Designing a nanobody against peptidyl-tRNA hydrolase

The target is a metazoan peptidyl-tRNA hydrolase, or possibly one domain of it. The site combines the N-terminus with several helices and loops, where acidic residues and lysines lie among nonpolar side chains.

Target sequence: MNNSSALVQYVIIRKDLINVLKWTAGAIIAQACHATAAVVHTFKDDPITVEYLKDLDSMHKIVLEIPDEESIKTLVNQLSENGIKHKLWIEKPENIPTCLVLKPYPKEEVQSYFKKLKLFKV

The binder is a 116-residue nanobody that starts as: EVQLQASGGGLVQAGGSLRLSCAASRSLKRASQIGWYRQAPGKQRELVASITRKRFKYYPDSVKGRFAISRDNAENTVYLQMNSLKPEDTAVYYCNTLGDDGKSFWGQGTQVTVSS

Predicted complex (target, then binder):
Amino acid sequence: MNNSSALVQYVIIRKDLINVLKWTAGAIIAQACHATAAVVHTFKDDPITVEYLKDLDSMHKIVLEIPDEESIKTLVNQLSENGIKHKLWIEKPENIPTCLVLKPYPKEEVQSYFKKLKLFKV
Amino acid sequence: EVQLQASGGGLVQAGGSLRLSCAASRSLKRASQIGWYRQAPGKQRELVASITRKRFKYYPDSVKGRFAISRDNAENTVYLQMNSLKPEDTAVYYCNTLGDDGKSFWGQGTQVTVSS
Repeated sequence: MNNSSALVQYVIIRKDLINVLKWTAGAIIAQACHATAAVVHTFKDDPITVEYLKDLDSMHKIVLEIPDEESIKTLVNQLSENGIKHKLWIEKPENIPTCLVLKPYPKEEVQSYFKKLKLFKV
Repeated sequence: EVQLQASGGGLVQAGGSLRLSCAASRSLKRASQIGWYRQAPGKQRELVASITRKRFKYYPDSVKGRFAISRDNAENTVYLQMNSLKPEDTAVYYCNTLGDDGKSFWGQGTQVTVSS
């Protein structure tokens, strides 16, 4: 029996990069690109990743914001404890976490981890 | 890391059925997705079924409708029910889950042989 659910990637961005550290839009976008490319490559052999990539014109992402470094680290720990595969991008030379991206999943498989987070807005 | 071990293979006639078991050494809580794979002599290993913790399932067309994956978290076991077996299903069958680095350990599999 196969439950139908749209495949998505969740993209989580620290809002304080904008509000506190005053990073440019381009720098923020680069973080998401880095993390997304890394997670897709790391899990390229996963069957859900393969299915997600079959239609290169329809690769849905949900982009959410999270307040700060402590919050994103707490979320990463929760995902790791539950075996949810992801990439946390660490930006150099600052050596700080910036963006968290999940590998592709059925939305309903993972959406509960993100229920309290808002869509990313500039 | 959860270690997974496949068992339940054997010899079966074409058209027959067989149920494979994938036992976990630890709780399946961290195994958010588990797959069944097979490898025939001279061929590459291929996925034949996968299941998530919330029981979202995937099957390639070659086995869709004939194979059924299920998951029993209380028994720390994933099953593959194989029906309407064909000689081309003959292979060593493995179960596996990906590690956090996208790599996995492929332990021993279980041989399934389908006679004509």

Residues are numbered sequentially along each chain, not by an antibody scheme. All structures and outcomes here are computed predictions, with no affinity measurements behind them.

In the starting model, CDR1 residues R30 and S32 hydrogen-bond to the backbone of target S80 and G83, while Q33 reaches target D46 and K103. CDR2 gathers around target E109, and D100 in CDR3 forms a salt bridge with target K85. Each mutant is built on the running best, initially the starting design.

1. What happens with S32E in CDR1 and G102N in CDR3? The mutant comes out far behind in the prediction. Binder S32 bonds to the backbone of target G83, and G102 brushes target T42 and F43. Both replacements add bulk, which may crowd the interface, but the mutant cannot be placed reliably, so its contacts are unknown.

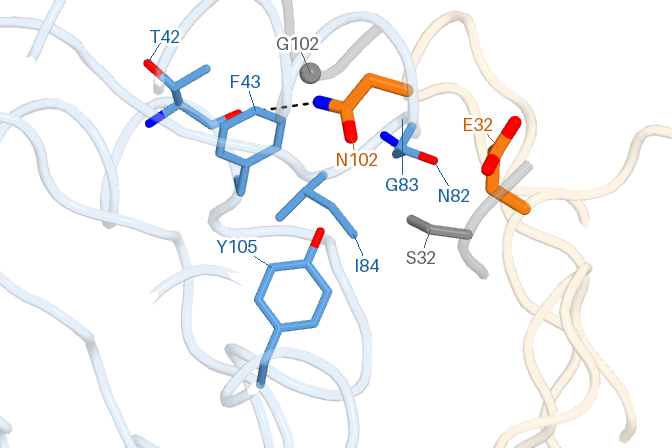
S32E and G102N near target T42, F43 and G83, with old side chains gray, new ones orange and target residues blue. Each close-up shows one of several predicted models, with close polar atoms joined by dashes; some don't hold up in repeat predictions, and the text doesn't count them.

2. How does Q33R fare together with Y58D? Predicted affinity decreases sharply. Binder Q33 hydrogen-bonds to target D46 and K103 and rests on I48, while binder Y58 lies against target E51. No dependable pose emerges, but like charges are a plausible problem: the arginine would be near K103 and the aspartate near E51.

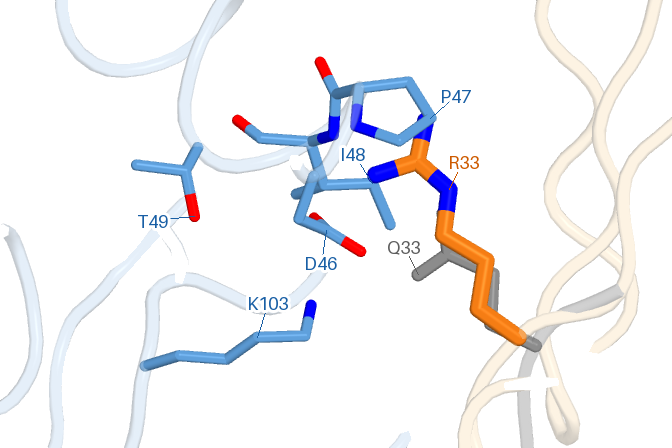
Q33R, overlaid on the earlier pose, with target D46, I48 and K103.

3. What do K29L and G99Y do to the complex? They are predicted to destabilize it greatly. Binder K29 only grazes target N82, as G99 does target F43 and K85. These faint contacts do not explain the result, and the mutant's position is uncertain. Perhaps CDR3 needs the small size or flexibility of glycine.

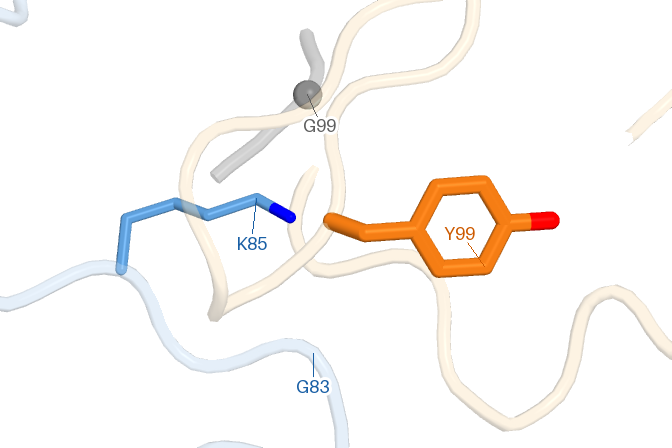
G99Y, overlaid on the earlier pose, with target G83 and K85.

4. Where do K29S and K54N leave the design? It underperforms badly in silico. Binder K29 is marginal to the interface, but binder K54 lies against target E109 and bonds to it through its own backbone. The new contacts are unresolved, though removing positive charge beside an acidic helix could be costly.

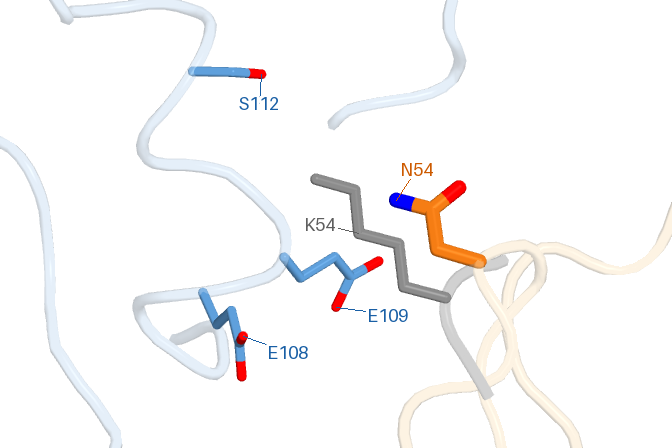
K54N with target E108, E109 and S112.

5. Do the conservative replacements D100N and D101E make a difference? They are expected to reduce affinity greatly. Binder D100 pairs with target K85, whereas D101 just reaches target T42. The mutant has no trustworthy pose. Neutral asparagine cannot keep the salt bridge, which makes D100N a likely contributor, although it is not tested alone.

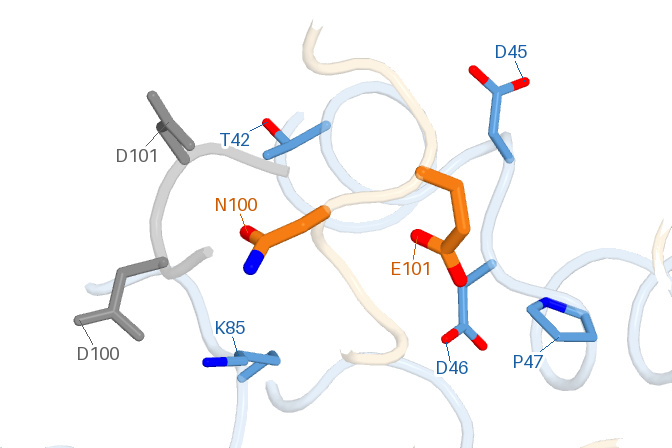
D100N and D101E, overlaid on the earlier pose, with target T42, D46 and K85.

6. What about Y58W with D100P? This pair finishes far behind in the prediction, with no settled placement. Tryptophan enlarges the binder ring that meets target E51. Proline removes the charge that pairs with target K85 and also restricts the CDR3 backbone. Either replacement could be responsible.

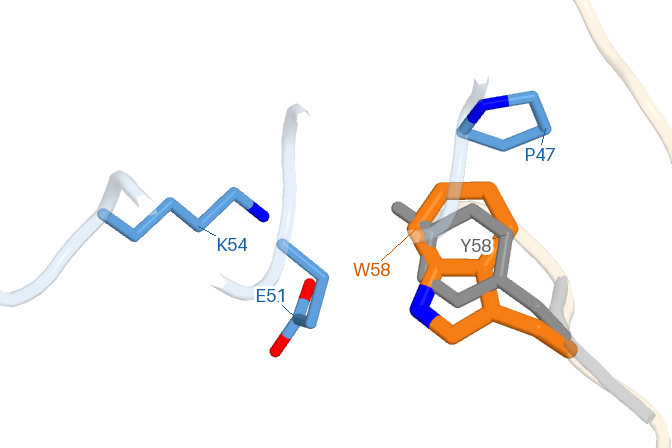
Y58W, overlaid on the earlier pose, with target P47, E51 and K54.

7. How does the design respond to R30Y and S32L in CDR1? Its predicted affinity decreases steeply. The original side chains hydrogen-bond to the backbone of target S80 and G83. The mutant's contacts cannot be assigned, but exposed backbone generally suits polar partners, and leucine's side chain offers no hydrogen bond.

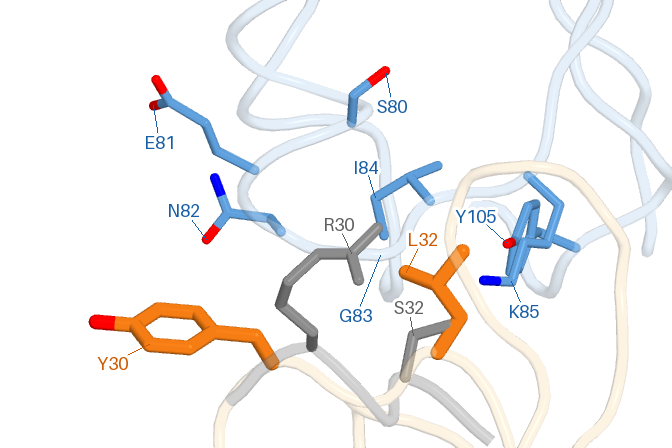
R30Y and S32L, overlaid on the earlier pose, with target S80, G83 and Y105.

8. What follows from R53G and F56S in CDR2? The pair is predicted to destabilize the complex severely. Binder R53 bonds to target N82, E109 and Y113, while F56 nestles among target N3, S5, P106, E108 and E109. Such small replacements probably leave much of this surface uncovered, though there is no reliable pose to confirm it.

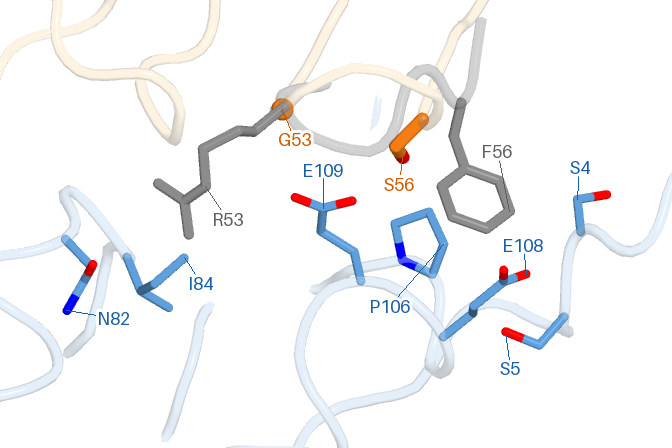
R53G and F56S with target S5, N82, P106, E108 and E109.

9. How do K57W and G102A compare with the running best? They underperform by a wide margin in silico. Binder K57 skims target M1 and N2, and G102 skims target T42 and F43. With such light contacts before and no clear placement afterward, the interface offers no explanation.

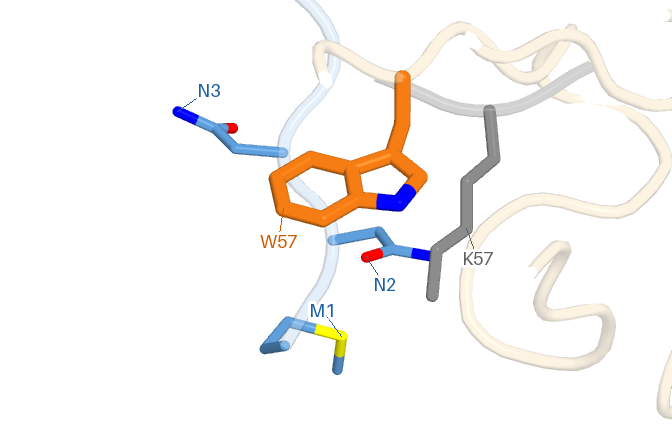
K57W with target M1, N2 and N3.

10. And if K54N is paired with K57F? A large decrease in affinity is predicted, and the pose is again uncertain. The replaced binder lysines sit against target E109 and near the target's N-terminus, respectively. Both mutants containing K54N fare poorly, which casts suspicion on it without isolating it.

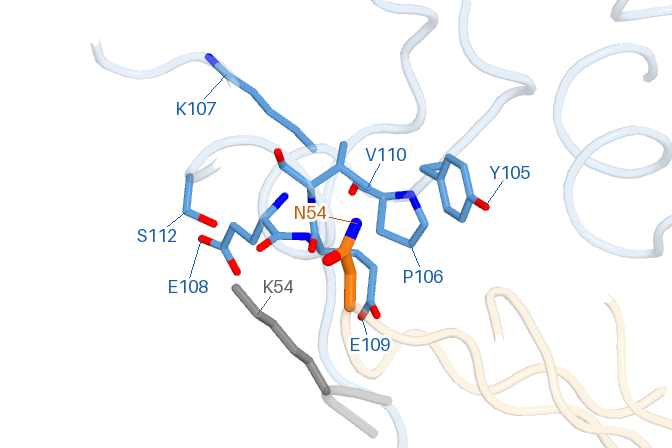
K54N, overlaid on the earlier pose, with target E108, E109 and S112.

11. What comes of S50Y and K57R in CDR2? The mutant comes out far ahead in the prediction and becomes the running best. Where binder S50 hardly reaches target P47, Y50 lies against both P47 and I48. R57 stays in light contact with the target's N-terminus. Elsewhere, binder L98 gains packing against target F43, K85 and K103, and binder R53 loses its bond to target Y113. A ring covering a nonpolar patch is the likeliest explanation, though the two replacements are not separated.

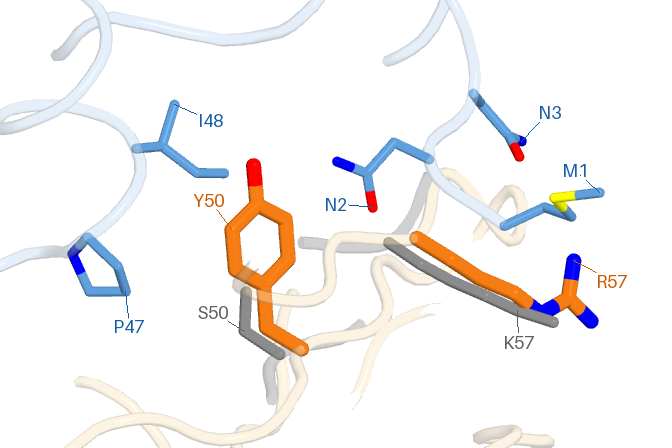
S50Y and K57R with target P47, I48 and M1 to N3.

12. What is the effect of adding R57Y and Y59V? Predicted affinity increases, and both are carried forward. Binder R57 brushes target M1 to N3, whereas Y57 brushes only N2. The backbone of binder Y59 bonds to target N2, but V59 has no consistent contact in this model. These contacts do not account for the gain.

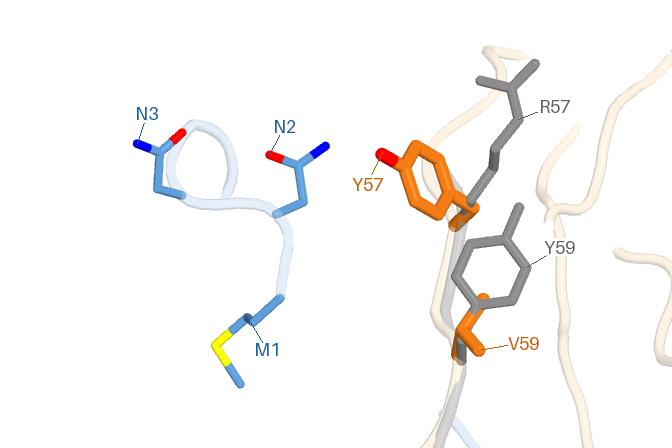
R57Y and Y59V with target M1, N2 and N3.

13. Does exchanging side chains through Y50R and R53Y matter? The mutant underperforms in silico and is set aside. Binder R50 still covers target P47 and I48 and adds a salt bridge to E51. Binder Y53 keeps the backbone bond to target E109 but lacks arginine's bond to the N82 backbone. In CDR1, K29 and A31 gain contacts along target S80 to I84, while S32 loses its bond to G83. A new salt bridge thus does not guarantee a better design.

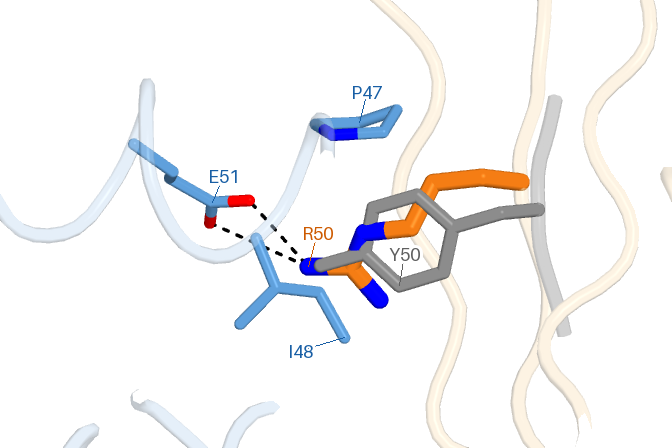
Y50R with target P47, I48 and E51.

14. How do S32D and Y50F fare? They are expected to enhance affinity, and the mutant becomes the running best. In place of serine's bond to target G83, binder D32 forms a salt bridge with K103, hydrogen-bonds to Y105 and rests against K85 and Y105, despite the nearby negative charge of target D46. F50 keeps target P47 and I48 and adds M1, so the tyrosine hydroxyl seems dispensable. Binder R30, Q33 and T52 gain packing, while Q33 loses its bonds to target D46 and K103, and L98 its bond to K85. Aspartate may fit where the longer glutamate does not, but each comes with a different second replacement.

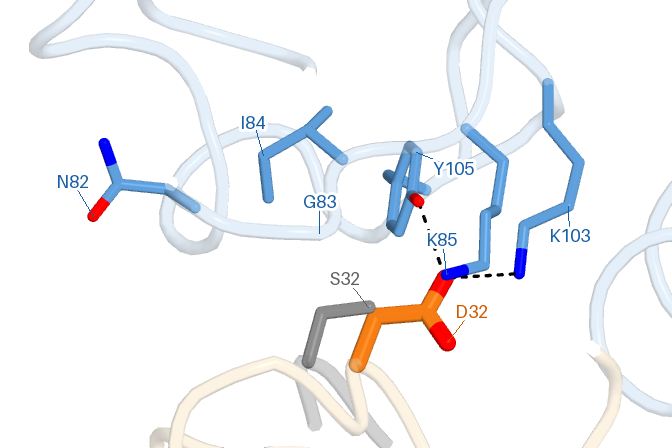
S32D with target G83, K85, K103 and Y105.

15. What do R53S and L98M bring? The mutant falls far behind in the prediction. Binder S53 bonds to target E109 but not to the N82 backbone. M98 spreads over target F43, D45 and D46, where L98 meets only D46. Binder Q33 regains its bond to D46, while R30, Q33 and F50 lose some packing. Serine and tyrosine both forfeit the N82 bond, suggesting that arginine's reach matters at position 53.

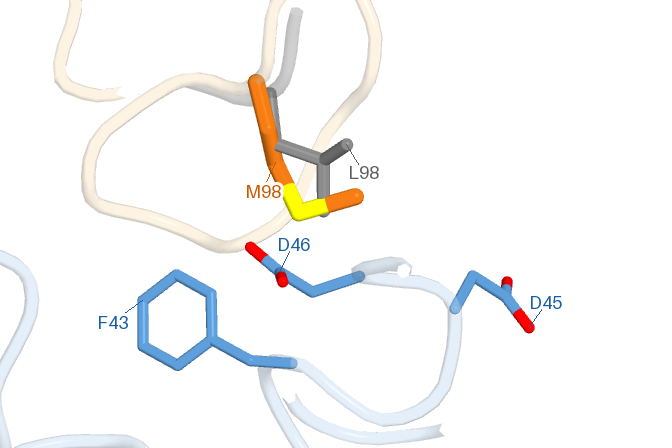
L98M with target F43, D45 and D46.

16. Which way do R30G and F56D move predicted affinity? It decreases greatly. Binder G30 only grazes target N82 and G83, losing arginine's bond to S80. D56 touches target M1 but gives up the ring's packing against S5, P106, E108 and E109, and puts a negative charge near E109. Binder D32 also loses its salt bridge, although Q33 recovers its hydrogen bonds. Lost contacts and repulsion probably both contribute.

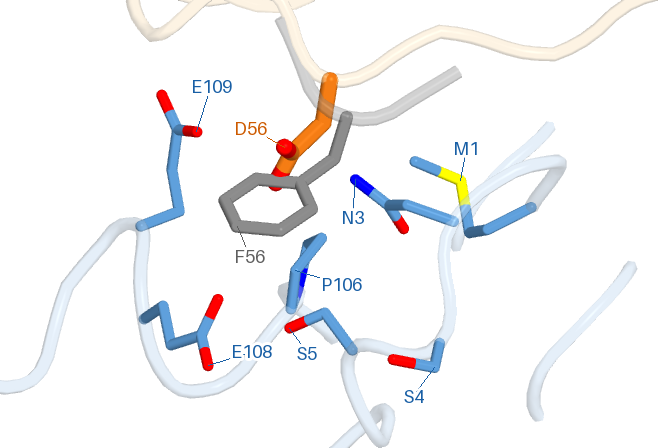
F56D with target M1, S5, P106, E108 and E109.

17. What happens with Y57V and L98K? The pair is predicted to destabilize the complex strongly. In the current running best, binder Y57 lies against target N2 and N3 and bonds to both through its backbone, while L98 rests on target D46. Lysine might seem a natural partner for D46, but the mutant has no credible pose, and either replacement could be the cause.

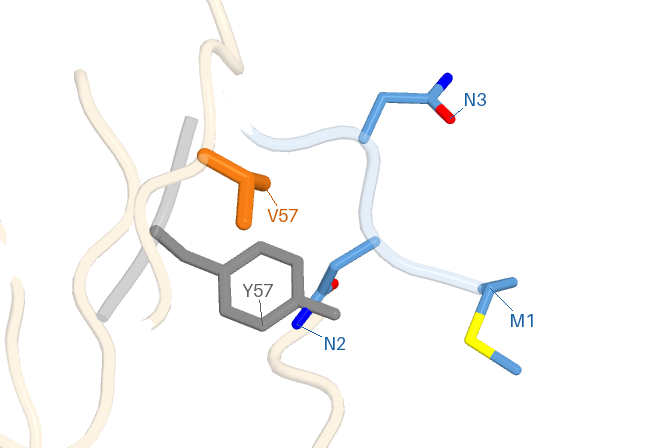
Y57V with target M1, N2 and N3.

The overall best is mutant 14, which differs from the start by S32D, S50F, K57Y and Y59V. It comes out far ahead of the start in the prediction, with a confidently modelled interface.

Its sequence: EVQLQASGGGLVQAGGSLRLSCAASRSLKRADQIGWYRQAPGKQRELVAFITRKRFYYVPDSVKGRFAISRDNAENTVYLQMNSLKPEDTAVYYCNTLGDDGKSFWGQGTQVTVSS

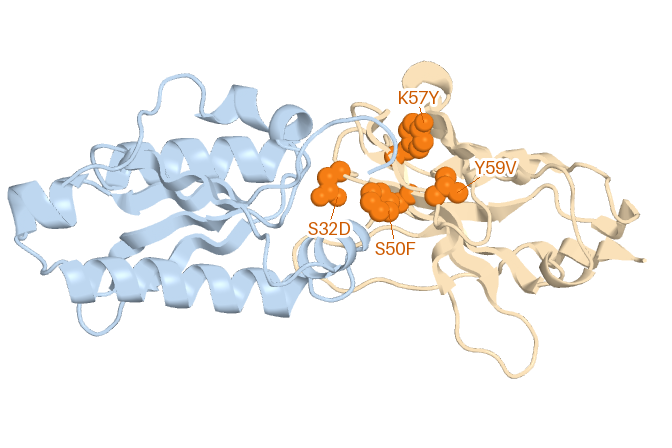
The final complex, with the target pale blue, the binder pale orange and side chains that differ from the start as orange spheres.

For this target, the predictions favor aromatic rings at binder position 50, over target P47 and I48, and at position 56, against target S5, P106, E108 and E109. They favor short acidic side chains facing the target's lysines, with D32 at K103 and D100 at K85, and long hydrogen-bond donors, R30 and R53, reaching the target backbone at S80 and N82. In the best model, binder T52 to K54 hold target E109, Y58 meets target E51 and K54, and the backbone of binder R55, Y57 and V59 bonds to the target's N-terminus. Binder Q33 and L98 complete the cover of target D46 to I48.

The predictions disfavor mutants that shrink R30, R53 or F56, remove the charge of binder K54 or D100, put an acid beside target E109 or E51, or enlarge the CDR3 glycines. Because every mutant carries two replacements, each preference for a single position remains an inference.